# Side-chain swaps in a minibinder for cyclic pyranopterin monophosphate synthase

The target is cyclic pyranopterin monophosphate synthase.

Target sequence: MNLTHINDQGRAKMVDVSSKDETERSAAAVGHVFMKSETLNRIKDGSIKKGDVLAVAQVAGIMAAKNTSNIIPMCHPIFISGCDIEFSMNFDDNSIKIKSTVKNTGQTGVEMEALTAVSAAALTIYDMCKAIDRGMVVKDIMLMKKSGGKSGVFERKIK

Starting binder sequence: MKVRLKIEKIDGKRYFVIDQIFEDGRPSFDKVPRSKLSDEILEMTVEWIKRMVGEENVEVENLN

Computed backbone of the complex, before any changes:
Amino acid sequence: MNLTHINDQGRAKMVDVSSKDETERSAAAVGHVFMKSETLNRIKDGSIKKGDVLAVAQVAGIMAAKNTSNIIPMCHPIFISGCDIEFSMNFDDNSIKIKSTVKNTGQTGVEMEALTAVSAAALTIYDMCKAIDRGMVVKDIMLMKKSGGKSGVFERKIK
Amino acid sequence: MKVRLKIEKIDGKRYFVIDQIFEDGRPSFDKVPRSKLSDEILEMTVEWIKRMVGEENVEVENLN
């Protein structure tokens, strides 16, 4: 087994600088917002703040992905070529699943941009609904897939 | 950051497009279906983006 980012002594090594070329890269992340059934139905029916909760959350996620370097101190500014955000409502457990897919061509992956996008979208849903449901819970923000670069493909098997 | 905001028809559907502008001309294609944004929310969203990046860094094109 070849550990590409840690040597045999558990120390970081310089391979991440010398081995990275510009490539097409992508990342997908998810996050979840749990709420009362009444809150989810009001989001579905558009009866919260003129009915556009998910559309506002989508814009927030897109802009957060672009602005990740101003939120996460160790992230450098990078160009992203696209950020796609999808929502799925689950009425069995009263949650909204948020999925982001971020792409770029560059020397650095876009995992943090994808994670930041779902995080901002989740917080936006919370903010717009907090007057009726302060007990909403954001959880399970996680990287689902990444591809590109020399570190290979990551794919989480959970749905 | 500089951004261009517009409504654009792509494959028969209208989108609110948020293009980041780079001096080297690199493309950026971030969009939200126009049908998911009320006129009021679109206006509020445009004003929010202006506050975040600075009004002088926002080009607003046709929002019809």

All structures and binding outcomes here are computed predictions, not measurements.

1. The first design makes two swaps in the binder's helix, T45L and M52L, and ranks better than the start. Leu45 rests against the target's Val59, as Thr45 did, and Leu52 takes over from Met52 against the target's Met63. The binder's Ile41 also picks up a contact with target Lys50. Leucine plausibly suits this nonpolar face of a target helix, though the swaps arrive together and neither can take the credit alone. Both are kept, and this design becomes the reference, the best so far and the basis for further swaps.

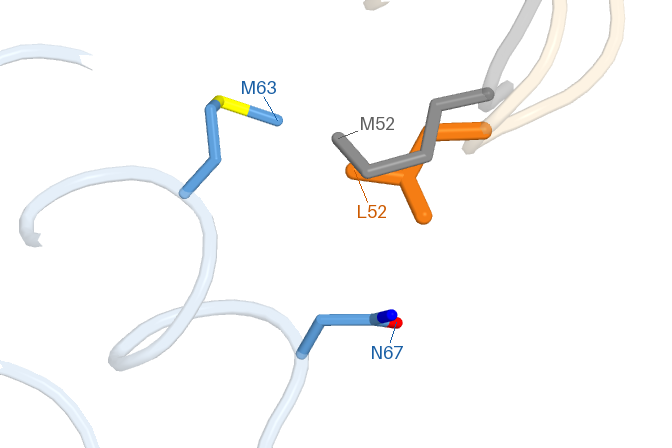
The M52L swap beside target Met63 and Asn67, with the old side chain in gray, the new one in orange and target residues in blue. Only one of the repeated predictions is pictured each time, with dashes for its possible hydrogen bonds; only those that persist from model to model count as bonds in the text.

2. S28E, in the binder's third strand, brings a large predicted loss. Ser28 hydrogen-bonds to the target's Lys66 and lies against its Phe79. Glu28 still touches Phe79 and reaches target Ser81, but the hydrogen bond is gone. Although glutamate looks like a natural partner for lysine, no salt bridge forms, perhaps because the longer side chain overshoots the spot where serine's hydroxyl sat. The reference keeps Ser28.

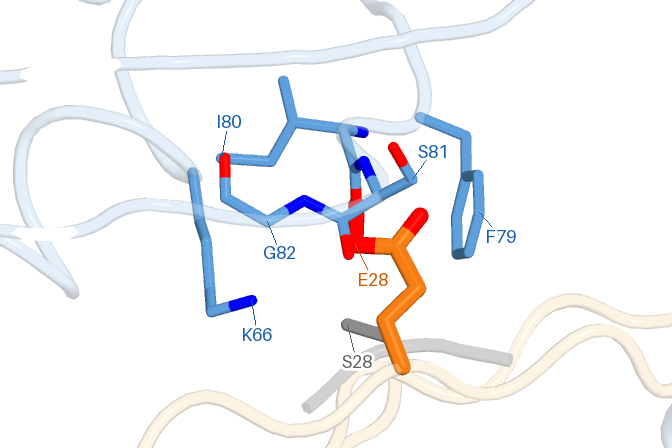
S28E near target Lys66, Phe79 and Ser81, with the old binder laid onto the new pose.

3. With Q20F in the second strand, predicted affinity is lower. Gln20 only grazes the target's Lys66 and Phe79, whereas Phe20 presses against its Met63 and Lys66. The binder shifts, however: its Arg26 leaves target Phe79, and its Asp30 loses both a contact with target Gly82 and a hydrogen bond to the backbone of target Cys83. Making room for the ring seems to cost more than the new packing returns, and the swap is dropped.

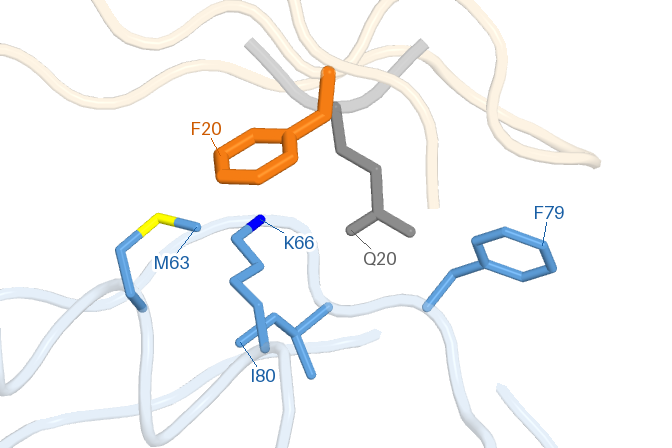
Q20F with target Met63, Lys66, Phe79 and Ile80.

4. D30I, in the third strand, is predicted to weaken binding. Asp30 forms a salt bridge with the target's Lys66, hydrogen-bonds to the backbone of its Cys83, and sits against its Ile62 and Gly82. Ile30 touches target Ile62, Met63 and Lys66, but its side chain can make neither polar bond. The binder's Val32, Trp48 and Ile49 also lose contacts with target Gln58, Ala60 and Met63, respectively. Nonpolar packing appears to be a poor substitute here, so Asp30 stays.

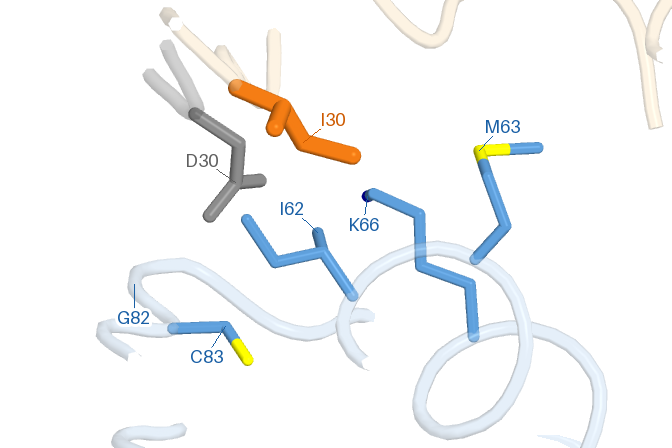
D30I among target Ile62, Met63, Lys66, Gly82 and Cys83.

5. Further along that strand, V32S makes the design less likely to bind, by the model. Val32 lies against the target's Gln58 and Val59. Ser32 gains a hydrogen bond to Gln58 but no longer reaches Val59. Elsewhere, binder Phe16 meets that valine, while binder Ser28 and Ile41 lose touch with target Phe79 and Lys50, respectively. The new hydrogen bond probably does not repay the lost packing, and the reference is unchanged.

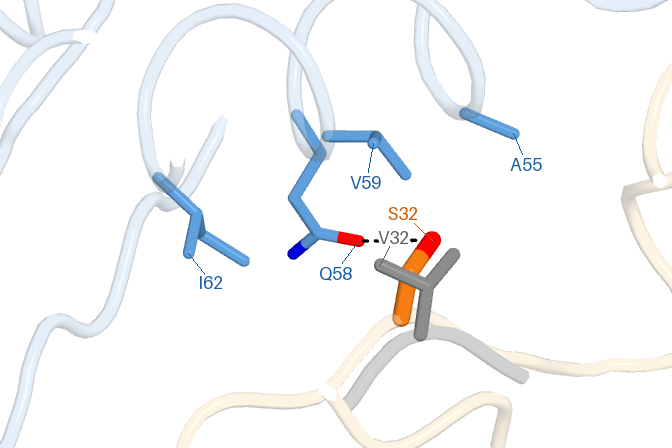
V32S beside target Ala55, Gln58, Val59 and Ile62.

6. R26K, also in the third strand, ranks worse. Arg26 rests on the target's Phe79, which Lys26 hardly reaches. Both side chains are positive, so the difference is likely one of shape: arginine ends in a broad, flat group that can lie against an aromatic ring, while lysine ends in a small amine. Arg26 remains.

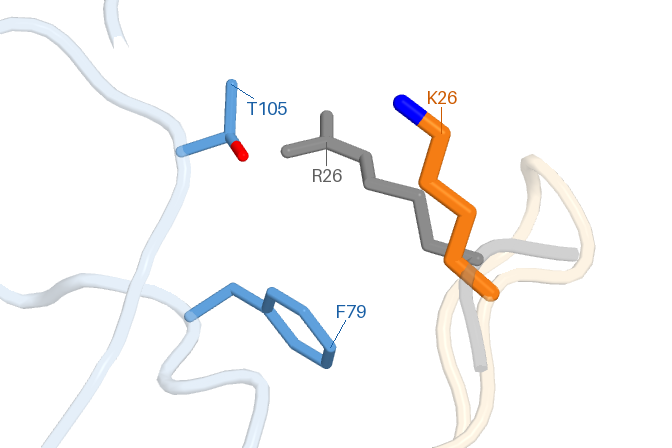
R26K with target Phe79 and Thr105.

7. At the binder's N-terminus, M1Y leaves predicted affinity about the same. Met1 touches the target's Lys66 and Asn67, and Tyr1 keeps both contacts while adding a hydrogen bond to Asn67. A bond at the end of a chain may be worth little, since the residue can be mobile and water competes for the same partners. With no clear gain, the reference keeps Met1.

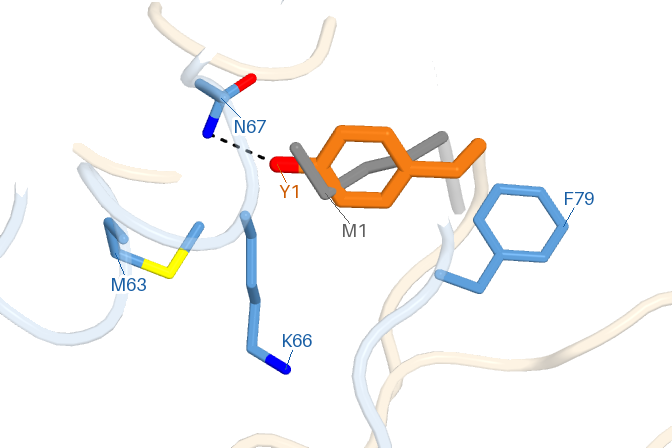
M1Y near target Met63, Lys66, Asn67 and Phe79.

8. D30Y ranks far worse than the reference. The model cannot place this binder on the target with confidence, so there are no new contacts to interpret. The swap removes the charged group that Asp30 uses to hold the target's Lys66 and the backbone of its Cys83. A bulky ring may also be hard to fit between target Ile62 and Gly82. The design is set aside.

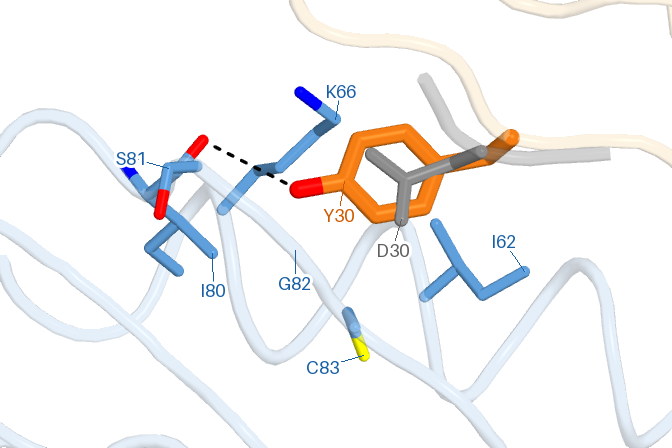
D30Y with target Ile62, Lys66, Gly82 and Cys83.

9. Pairing D30L with V32I gives a large predicted loss, and no reliable bound structure emerges. Leucine cannot reproduce the salt bridge or hydrogen bond of Asp30, and isoleucine adds bulk where Val32 meets the target's Gln58 and Val59. The earlier swaps at binder position 30 make D30L the likelier cause, but V32I is not tested alone. Neither is kept.

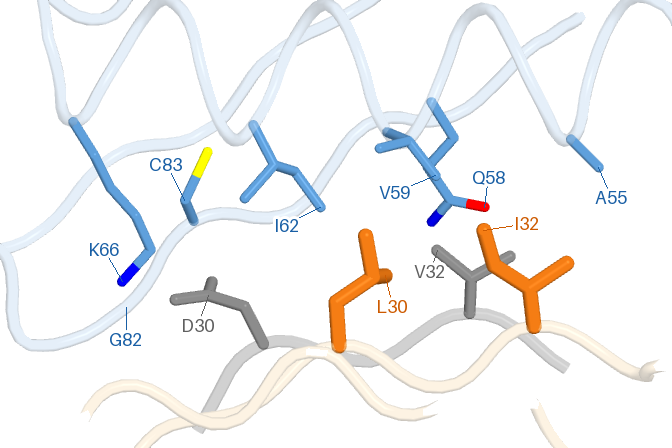
D30L and V32I with target Gln58, Val59, Ile62, Lys66 and Cys83.

10. Predicted affinity is lower with Q20H. Gln20 brushes the target's Lys66 and Phe79, and His20 brushes only Lys66. The clearer changes are on the neighboring strand, where the backbone of binder Lys31 gains a hydrogen bond to target Gln58 and binder Ser28 loses its bond to Lys66. As with phenylalanine, a ring at position 20 seems to unsettle the third strand's contacts. Gln20 stays.

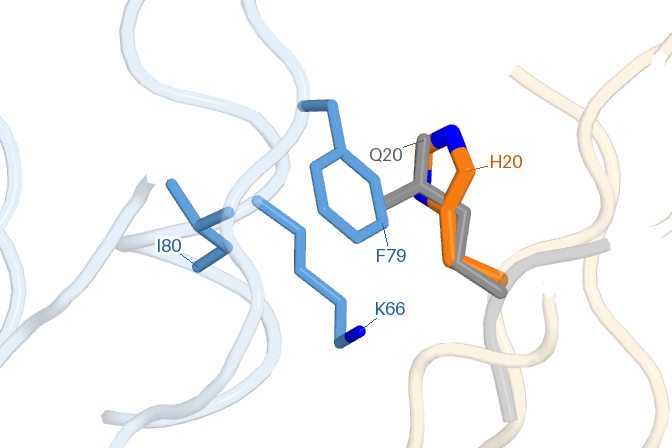
Q20H beside target Lys66, Phe79 and Ile80.

11. K36H in a binder loop and W48R in the helix together make the design much less likely to bind, by the model. In the reference, Lys36 skims the target's Asp52 and Ala55, while Trp48 covers its Ala60 and Met63. The variant's position on the target is too uncertain to read. Placing a charge against that nonpolar patch is a plausible cause, though the two swaps cannot be separated. Both are dropped.

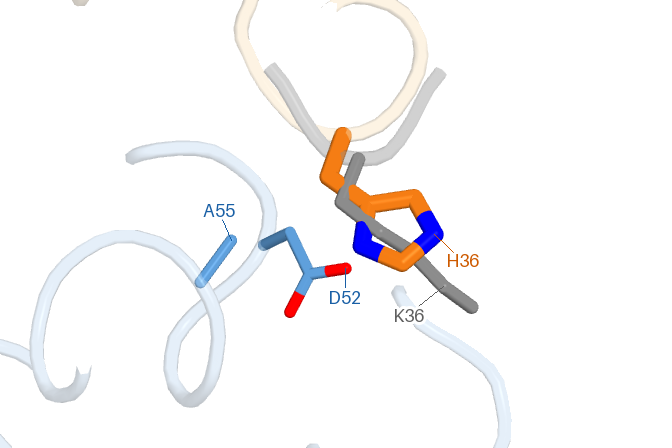
K36H with target Asp52 and Ala55.

12. V3I, in the first strand, is predicted to strengthen binding. Val3 has no consistent contact with the target, and Ile3 only just reaches its Lys66. In the binder's second strand, however, Phe16 now meets target Val59, and Ile18 trades target Met63 for Val59. The extra methyl group may act indirectly, adjusting how nearby binder side chains settle onto the target helix. This design becomes the reference, carrying V3I along with T45L and M52L.

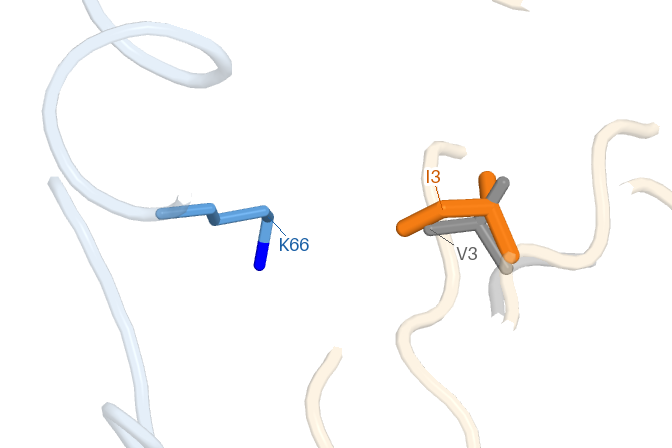
V3I beside target Lys66.

13. Combining M1D and V32Y is predicted to weaken binding sharply. In the current reference, Met1 touches the target's Lys66, and Val32 nestles among its Ala55, Gln58 and Val59. The variant yields no trustworthy arrangement of the two proteins. Tyrosine may be too large for valine's site, and aspartate gives up methionine's nonpolar surface, but either or both could be responsible. The reference stands.

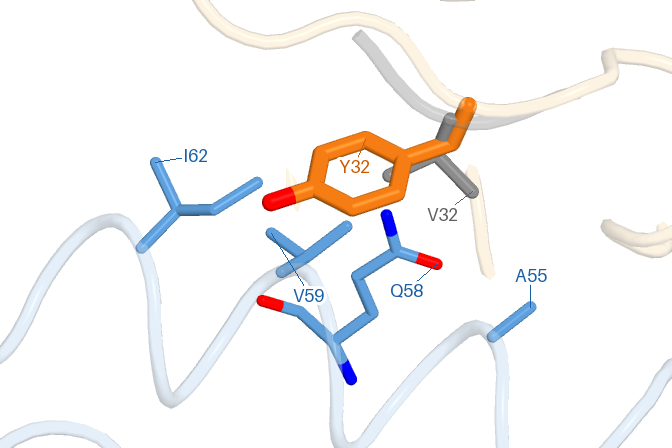
V32Y near target Ala55, Gln58, Val59 and Ile62, with the variant laid onto the earlier design's pose.

14. The design with S28W and L52N ranks far worse. Ser28 in the reference hydrogen-bonds to the target's Lys66 and to the backbone of its Ile80. Trp28 leans on both residues and on target Ser81, but makes neither bond. In the helix, Asn52 loses the steady contact that Leu52 had with target Met63, although binder Ile3 now reaches that methionine. Each swap removes an interaction, so both may contribute, and neither is carried forward.

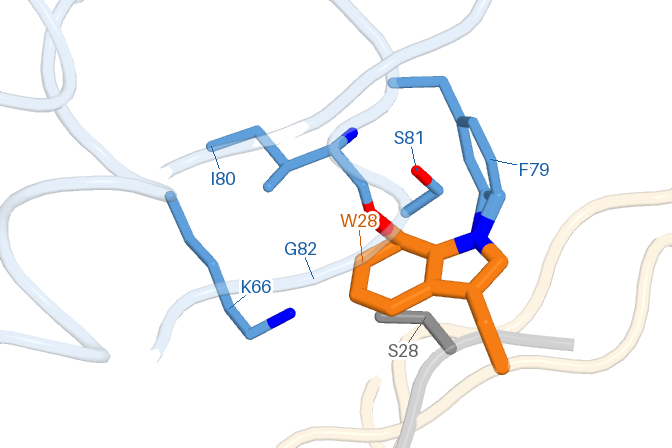
S28W with target Lys66, Phe79, Ile80 and Ser81.

15. P27I, in the third strand, brings a large predicted gain. The side chain itself makes little contact: Pro27 grazes the target's Ser81, and Ile27 grazes its Phe79 and Ser81. Nearby, binder Phe29 regains a backbone-to-backbone hydrogen bond with Ser81 that was present in the starting design. Binder Phe22 also reaches target Ile78, and binder Ile3 meets target Met63. Proline restricts the backbone and lacks an amide hydrogen, whereas isoleucine favors extended strands, so the swap probably helps this strand line up with the target. The design becomes the reference.

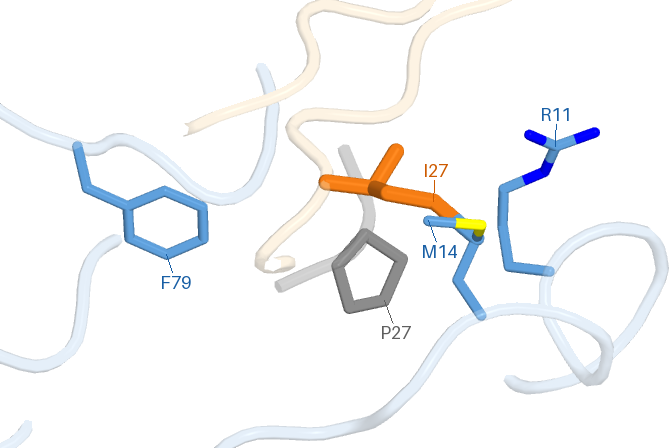
P27I with target Arg11, Met14 and Phe79, with the old binder laid onto the new pose.

16. D19E in the second strand and L45V in the helix produce essentially no predicted change. Neither Asp19 nor Glu19 makes lasting contact with the target, and Val45 touches target Val59 as Leu45 did. Binder Val32 loses its contact with Val59, and binder Lys36 loses one with target Ala55, at little apparent cost. Position 45 seems to tolerate a smaller nonpolar residue, unless the two swaps offset each other. Neither is kept.

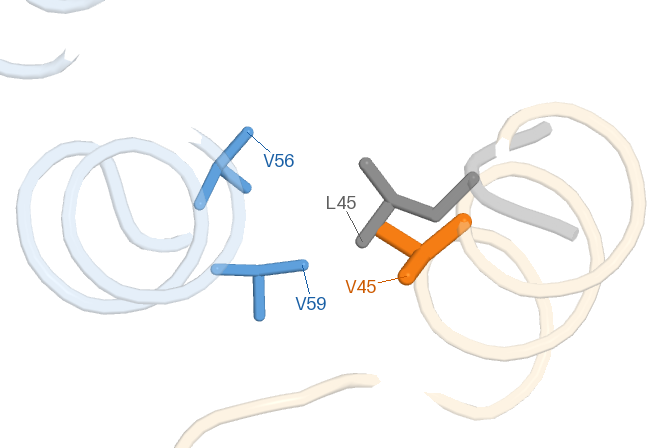
L45V beside target Val56 and Val59.

The best design overall is design 15, which carries V3I, P27I, T45L and M52L. It ranks far better than the start, and its interface is predicted with confidence.

Final binder sequence: MKIRLKIEKIDGKRYFVIDQIFEDGRISFDKVPRSKLSDEILEMLVEWIKRLVGEENVEVENLN

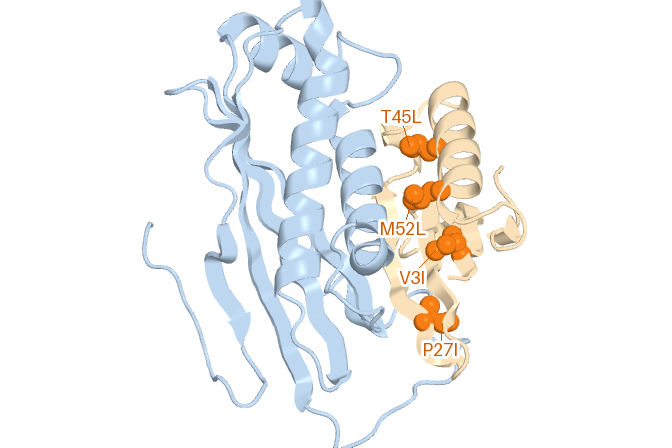
The whole final complex, with the target in pale blue, the binder in pale orange and the side chains that differ from the start as orange spheres.

For this target, the predictions favor a binder that combines a precisely placed strand with a nonpolar face. The strand runs along the target from Phe79 to Cys83. On the binder, it does best with arginine at 26 against target Phe79, a small hydrogen-bonding serine at 28, and aspartate at 30 to engage target Lys66 and the backbone of Cys83. A strand-forming isoleucine is preferred to proline at 27, probably because it supports the backbone bond between binder Phe29 and target Ser81.

The nonpolar face covers the target helix from Ala55 to Met63. Here the predictions favor a compact valine at binder position 32, leucine or valine at 45, tryptophan at 48 and leucine at 52, though the evidence for the last three positions comes from paired swaps. The binder's Ile3, Phe16, Ile18 and Ile49 complete the cover over target Val59 and Met63, while its Lys36 forms a salt bridge with target Asp52 at the edge.

The predictions argue against trading the polar bonds of binder Ser28 or Asp30 for bulk, putting a ring at position 20, or replacing Val32 with serine. Designs with tyrosine at 32, arginine at 48 or asparagine at 52 also fare poorly, each alongside another swap. An added hydrogen bond is not enough by itself to bring a predicted gain, and the favored designs keep the strand's polar bonds intact while extending the nonpolar packing around them.